# Changing a nanobody against coenzyme PQQ synthesis protein D

Target, bacterial coenzyme PQQ synthesis protein D: MPIRKQGIFVQDIGRETLLYSARERVFHVLNATAKFIWELCDGEHSIEDIEQAVRDNFSMTREYDIAGDVQRTLKFFISKGLLEN

Starting nanobody, numbered sequentially along the chain: QVQLQESGGGLVQAGGSLRLSCAASGNISNIVAMGWYRQAPGKERELVAGITSSGRTVYADSVKGRFTISRDNAKNTVYLQMNSLKPEDTAVYYCAVQKYSDGLSGIYEEYWGQGTQVTVSS

Backbone model:
């Protein structure tokens, strides 16, 4: 179950969210969908739970690969040091 | 691909000023943030300043009040005005951009410039 790393400063800026990691000395900009997934990385949601939450909260046209998008997003968070190991 | 061209580095005495520029070209659609990082010899690369497409900024504590990041959206260019320079500001300065990839979440890819040397003598 994914868990957000501690010590990440968050600024919401309209449809975007800026994350600043003082420890990693980098910043990241997330869109609304990525921020939604990031917030669900609380140690209480499985990957499947996150996939279902995205389906429930975002309108999709045609057969969008939500599972693939969520998995790529979580892998991105890991690669950027935004999740606990 | 996005290409980044940095300019404005050089040698300056402590207390002096420099202005760095970074122009983005190529496939520049969906650039959502631009920023400056620096790396001194024997140290890890660190954020200096970042700016989003909406104009929100972030600064490292060590440069707040001395450095100002700005963006010219028409030219796809980011600037770093560096005032009151100190010897500890000596580093290679890198421009970076974040460009959204395809997909629902809109996670980003990073593109980096080659770096420009800033040397602050006492």
């Amino acid at each position: 179950m994914p868990i957000r790393k501690q010590g990440i400063f968050v600024q919401d800026i309209g449809r975007e969210t800026l994350l600043y990691s003082a420890r990693e000395r980098v910043f990241h900009v997330l869109n609304a969908t990525a921020k939604f997934i990031w917030e669900l990385c609380d140690g209480e949601h499985s990957i499947e739970d996150i996939e279902q939450a995205v389906r429930d909260n975002f309108s999709m046209t045609r057969e969008y690969d939500i599972a693939g998008d969520v998995q790529r997003t979580l892998k991105f968070f890991i690669s950027k040091g935004l999740l606990e190991n | 691909q996005v290409q980044l061209q940095e300019s404005g580095g050089g040698l300056v005495q402590a207390g002096g000023s420099l202005r760095l520029s970074c122009a983005a070209s190529g496939n520049i659609s969906n650039i959502v943030a631009m920023g400056w990082y620096r790396q001194a010899p024997g140290k890890e690369r660190e954020l200096v300043a970042g700016i989003t497409s909406s104009g929100r900024t972030v600064y490292a504590d060590s440069v707040k009040g001395r450095f100002t990041i700005s963006r010219d959206n028409a030219k796809n260019t980011v600037y770093l005005q560096m005032n009151s320079l100190k010897p500890e500001d000596t580093a290679v300065y890198y421009c970076a951009v974040q460009k959204y990839s395809d997909g629902l979440s809109g996670i980003y890819e990073e593109y980096w410039g080659q770096g420009t040397q800033v040397t602050v003598s006492s």

None of these binders has been made or assayed, so every structure and binding effect is a prediction.

## 1. I51P

What does I51P, in CDR2, do to the starting nanobody?

Prediction: The mutant ranks about the same. Isoleucine only grazes the target's F27, whereas proline rests against both L18 and F27. Elsewhere, contacts such as binder V58 with target F27 disappear, perhaps cancelling the gain. I51 stays.

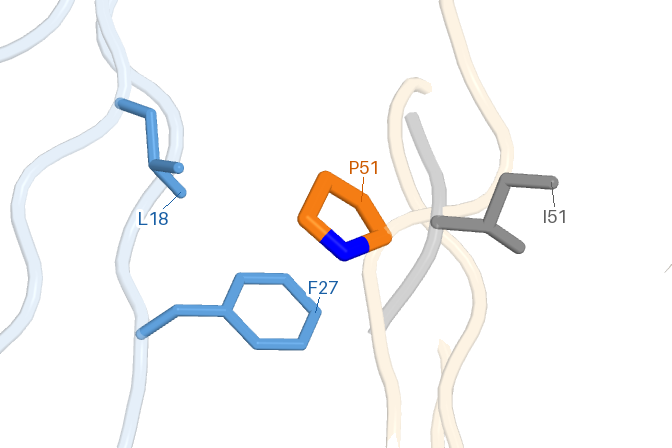
I51P near target L18 and F27, with the old side chain gray, the new one orange and target residues blue. The close-ups each come from a single predicted structure, whose polar contacts are dashed; a bond that most other predictions lack is treated as absent in the text.

## 2. E110W

How does E110W, in CDR3, compare with the parent sequence?

Prediction: Binding is predicted to be about equal. Glutamate forms a salt bridge with target K80. Tryptophan gives that up to lie against target F27 and H28, hydrogen-bonding to the latter. Aromatic packing and charge pairing seem to be an even trade here, and E110 is kept.

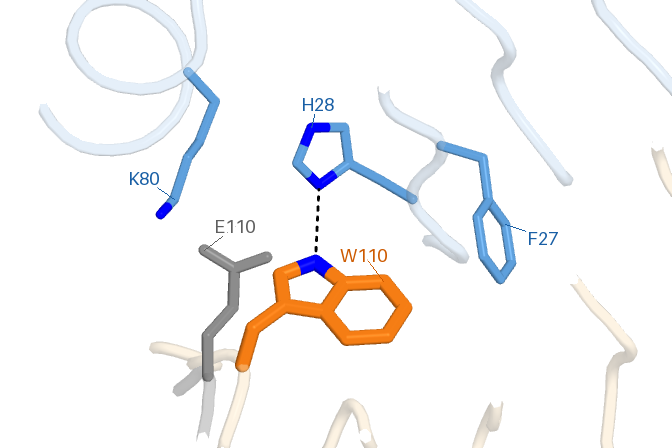
E110W with target F27, H28 and K80.

## 3. Q98L+Y108D

What follows from the paired CDR3 changes Q98L+Y108D?

Prediction: This mutant is predicted to bind more tightly and becomes the parent sequence. Q98 hydrogen-bonds to the target backbone at F27 and V29, while leucine instead makes a nonpolar contact with F27. At binder position 108, aspartate loses tyrosine's contact with target K80, keeps its hydrogen bond to H28 and its packing against H28 and F76, and adds a hydrogen bond to the V29 backbone.

Aspartate may thus take over a polar role on this target strand, leaving leucine to cover the aromatic ring. The framework contacts around target R25 also rearrange, and neither change can be credited alone.

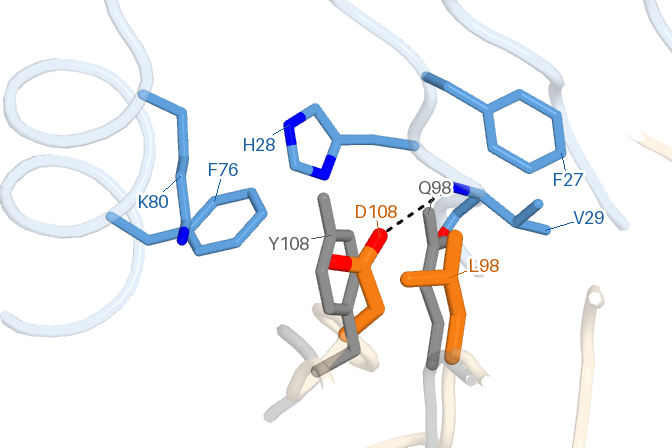
Q98L+Y108D with target F27, H28, V29, F76 and K80.

## 4. Y59M+D108T

How does Y59M+D108T, spanning CDR2 and CDR3, fare?

Prediction: It underperforms in silico. The backbone of binder Y59 hydrogen-bonds to target Y20, which methionine only brushes. Threonine at 108 loses aspartate's bonds to target H28 and V29 and hardly meets F76. Either loss could explain the decline, and both changes are dropped.

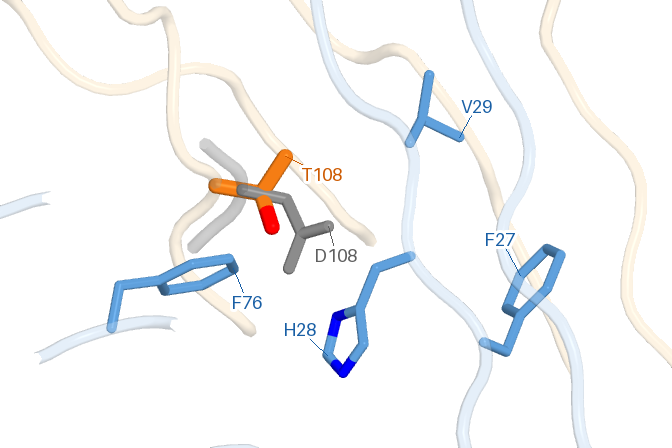
D108T with target F27, H28, V29 and F76.

## 5. V32I

What is the effect of one extra carbon in CDR1, through V32I?

Prediction: The mutant is predicted to bind more weakly. Both side chains touch target V29, but binder Y100 now loses its contact with V29 and its hydrogen bond to the target's N31 backbone. The larger isoleucine may crowd a surface shared by CDR1 and CDR3. Valine remains.

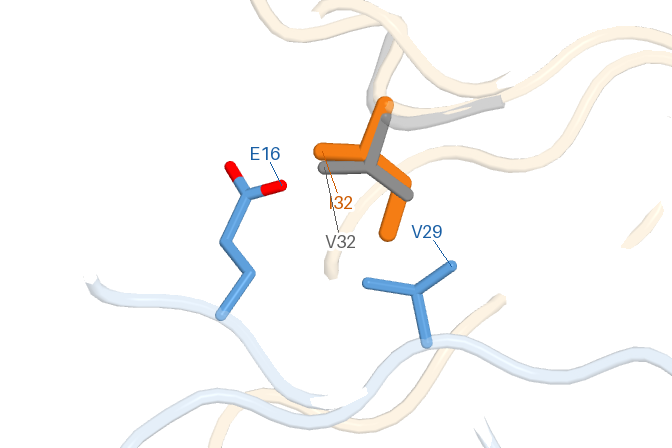
V32I with target E16 and V29.

## 6. G103R+L104G

What happens with G103R+L104G, in the middle of CDR3?

Prediction: The pair ranks worse and is discarded. G103 has only marginal contact with target D69, and arginine has equally little with target R72. L104 nestles against target T33 and Y64 while its backbone hydrogen-bonds to N31 and D69. Glycine holds no lasting contact there, and neighbouring binder S105 loosens too. Losing a hydrophobic anchor is a plausible cause, though the arginine may contribute.

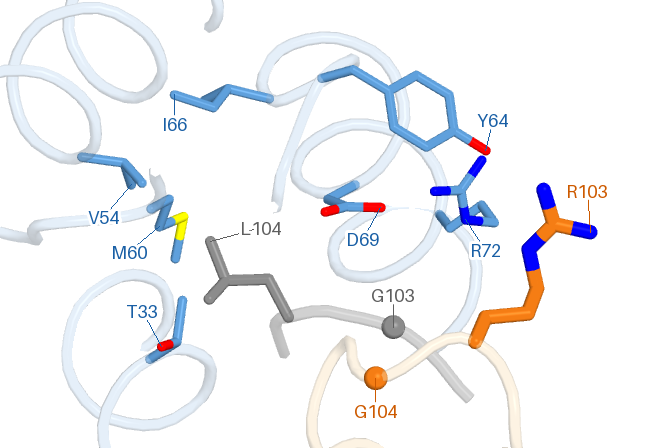
G103R+L104G with target T33, M60, Y64, D69 and R72.

## 7. G106R

Where does the CDR3 change G106R leave the design?

Prediction: It is predicted to bind far better, making it the new parent sequence. Arginine preserves glycine's backbone hydrogen bonds to target N31 and adds packing against that residue. Nearby, the backbone of binder L104 gains a bond to target T33, S105 bonds to target T73, and I107 meets target L30.

No salt bridge appears at 106. The benefit may come from covering N31 and from restricting the loop's backbone, which glycine leaves unusually flexible.

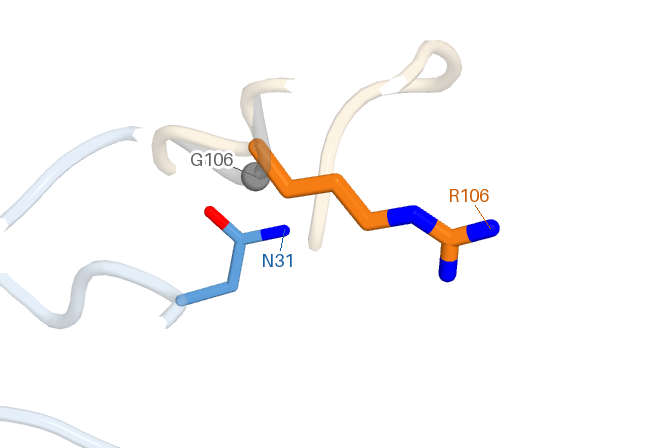
G106R beside target N31.

## 8. I107V

Does shortening a CDR3 side chain with I107V matter?

Prediction: The model finds little difference. Valine reaches target L30 and F76 just as isoleucine does, suggesting that this hydrophobic patch accepts either branched side chain. The parent sequence keeps I107.

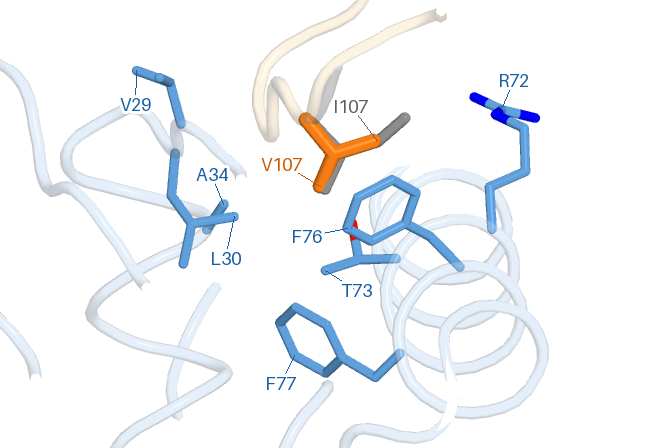
I107V with target L30, T73 and F76.

## 9. D108H

How does D108H, in CDR3, perform?

Prediction: The mutant is far less likely to bind, by the model. Histidine still hydrogen-bonds to target H28 and packs against H28 and F76, but aspartate's bond to the V29 backbone is gone. Binder I107 also leaves target L30, and binder Y59 loses its bond to target Y20, although framework contacts with target R25 and V26 return.

A compact carboxylate is well suited to accepting a backbone hydrogen bond, and the bulkier ring may shift how the nanobody sits. D108 is retained.

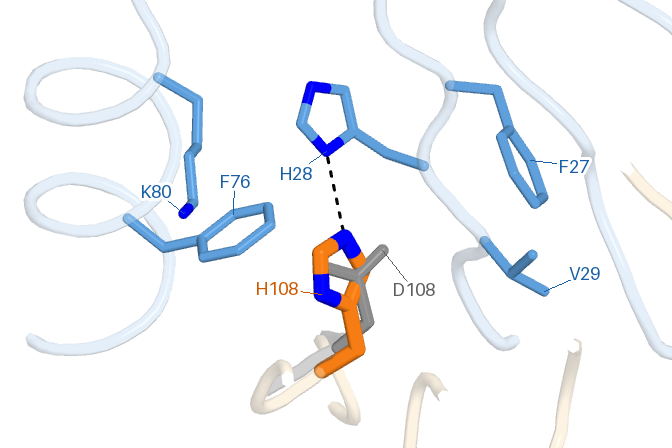
D108H with target H28, V29 and F76.

## 10. A33Y

What comes of placing an aromatic ring in CDR1 with A33Y?

Prediction: The mutant ranks far worse. Tyrosine touches target F27, as alanine does, but binder L47 and V58 lose contact with target Y20, and binder R56 loses its hydrogen bond to target Q11. The ring probably needs more room than is available and pushes the surfaces apart. Alanine stays.

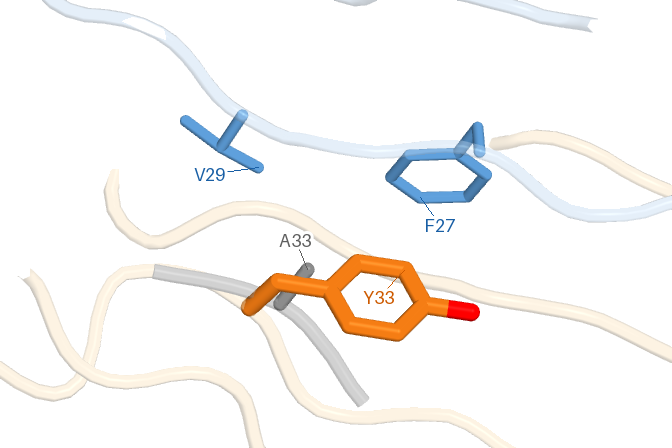
A33Y with target F27 and V29.

## 11. Y100L

How does Y100L, in CDR3, measure up against the parent sequence?

Prediction: It outperforms the parent sequence in silico and replaces it. Tyrosine lies along target V29, L30 and N31, hydrogen-bonding to the L30 backbone. Leucine keeps only V29 of these and adds contact with target E16, while binder T52 regains contact with target I13. The smaller side chain may let the loops settle more comfortably, which would outweigh the lost hydrogen bond.

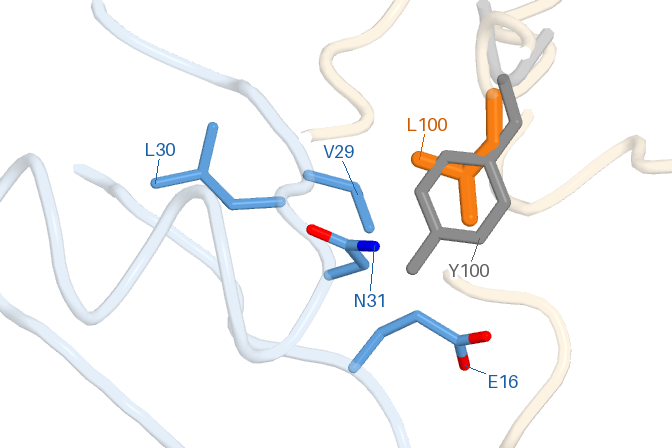
Y100L with target E16, V29, L30 and N31.

## 12. R106V+D108I

What do the CDR3 changes R106V+D108I do together?

Prediction: Binding is predicted to be far worse, and the pair is rejected. In the parent sequence, R106 holds target N31, while D108 bonds to target H28 and V29. The model cannot place the mutant reliably, so its contacts are unknown. Isoleucine has no side-chain hydrogen-bonding groups, and both new residues branch close to the backbone, which might distort the loop. Their separate effects are unresolved.

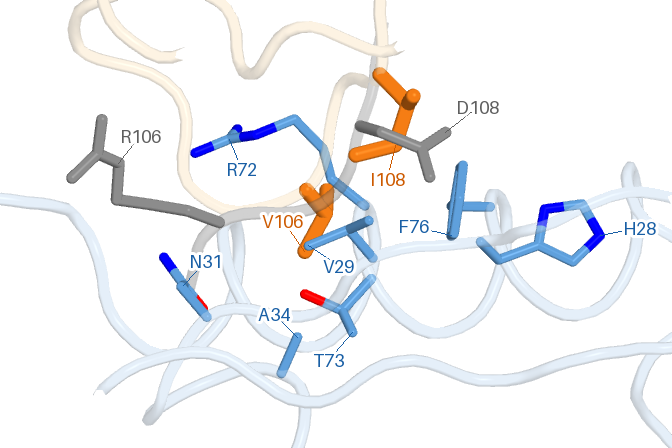
R106V+D108I with target H28, V29, N31 and F76.

## 13. S105G

What is the result of removing a small CDR3 side chain through S105G?

Prediction: This mutant is predicted to bind much more weakly. Serine sits against target T33, bonds to D69 through its backbone and hydrogen-bonds to T73. Glycine merely skims these helical residues. Losing the hydroxyl while adding flexibility probably unseats this part of the loop, and S105 is kept.

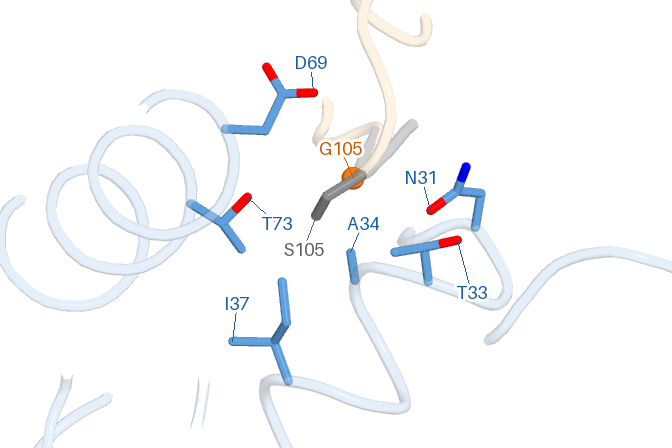
S105G with target N31, T33, A34, D69 and T73.

## 14. R106G

With L100 now in place, what does the CDR3 reversion R106G do?

Prediction: It ranks worse, so arginine stays. The backbone hydrogen bonds to target N31 survive, but the packing against it vanishes. This agrees with mutant 7 and suggests that arginine contributes something beyond those backbone bonds, whichever of the two residues occupies position 100.

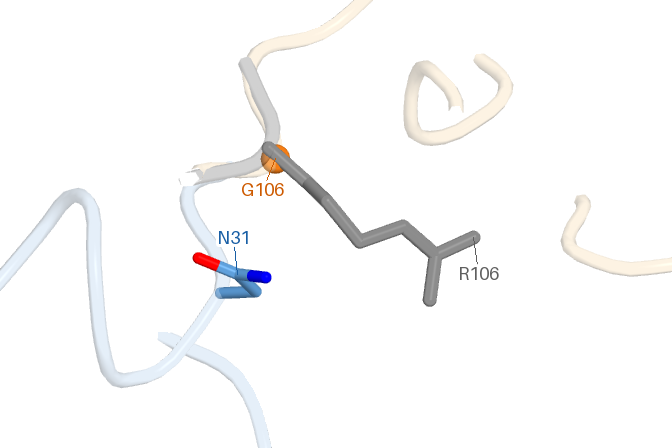
R106G beside target N31.

## 15. E110D

How does the shorter acid of E110D fare in CDR3?

Prediction: The mutant performs about equally in silico, and E110 remains. Aspartate scarcely reaches target K80, so glutamate's salt bridge is lost. Together with mutant 2, this suggests that the bridge adds little, perhaps because water competes for both charges.

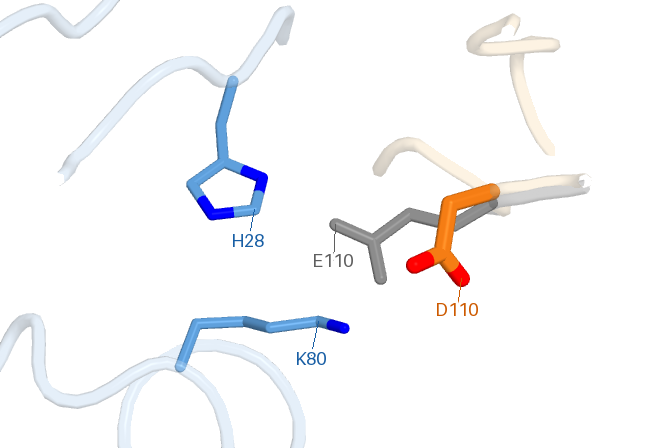
E110D with target H28 and K80.

## 16. S105R+R106Y

What happens when adjacent CDR3 residues change in S105R+R106Y?

Prediction: The mutant underperforms by a wide margin in silico and is not carried forward. Arginine at 105 loses serine's bonds to target D69 and T73 and brings a positive charge close to target R72. Tyrosine at 106 spreads over target N31, T33, A34, D69 and T73, but lacks the former backbone bonds to N31. Binder L104 also loses its bonds to target N31 and T33. Repulsion and crowding could both displace the loop, and neither change is isolated.

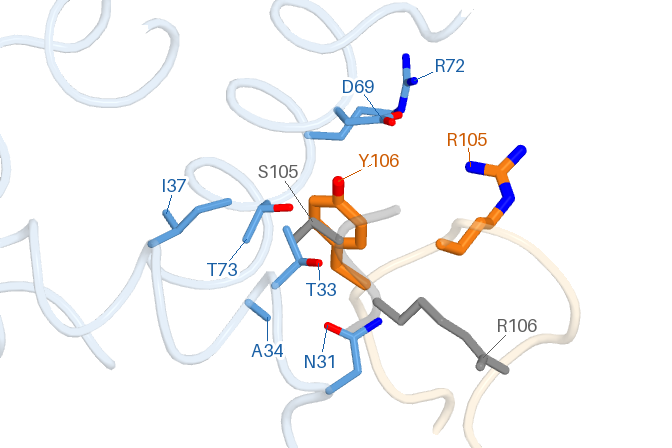
S105R+R106Y with target N31, T33, D69, R72 and T73.

## What the target wants from a binder

The best design is mutant 11, which carries Q98L+Y100L+G106R+Y108D. It ranks far better than the starting nanobody, and its interface is modelled with confidence.

Final sequence: QVQLQESGGGLVQAGGSLRLSCAASGNISNIVAMGWYRQAPGKERELVAGITSSGRTVYADSVKGRFTISRDNAKNTVYLQMNSLKPEDTAVYYCAVLKLSDGLSRIDEEYWGQGTQVTVSS

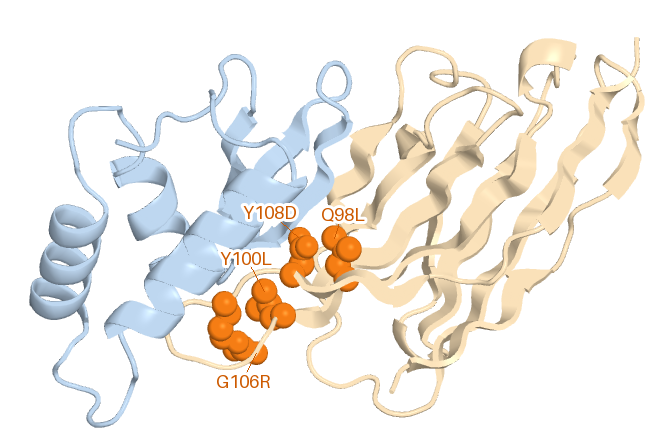
The final complex, with the target pale blue, the binder pale orange and side chains that differ from the start shown as orange spheres.

The predictions favor a CDR3 that follows the target from H28 through N31 and meets the adjoining helices, with binder positions 104 to 108 carrying much of the interface. The preferred pattern is leucine at 104 against target T33 and Y64, a small hydroxyl-bearing serine at 105 near D69 and T73, and arginine at 106 over N31. Isoleucine or valine suits 107, against target L30 and F76. Aspartate at 108 bonds to both target H28 and the V29 backbone.

Over target F27 and V29, the model favors modest nonpolar side chains: binder V32, A33, L98 and L100, although L98 is never assessed alone. Binder L47 and V58 cover target Y20 and F27, while R56 bonds to target Q11 and E46 pairs with target R25, but these positions are not varied. Binder positions 51 and 110 tolerate the alternatives tried.

The predictions argue against extra bulk at binder positions 32 and 33, glycine at 105 or 106, and histidine at 108. Paired changes also caution, less directly, against glycine at 104, threonine or isoleucine at 108, and a positive charge near target R72.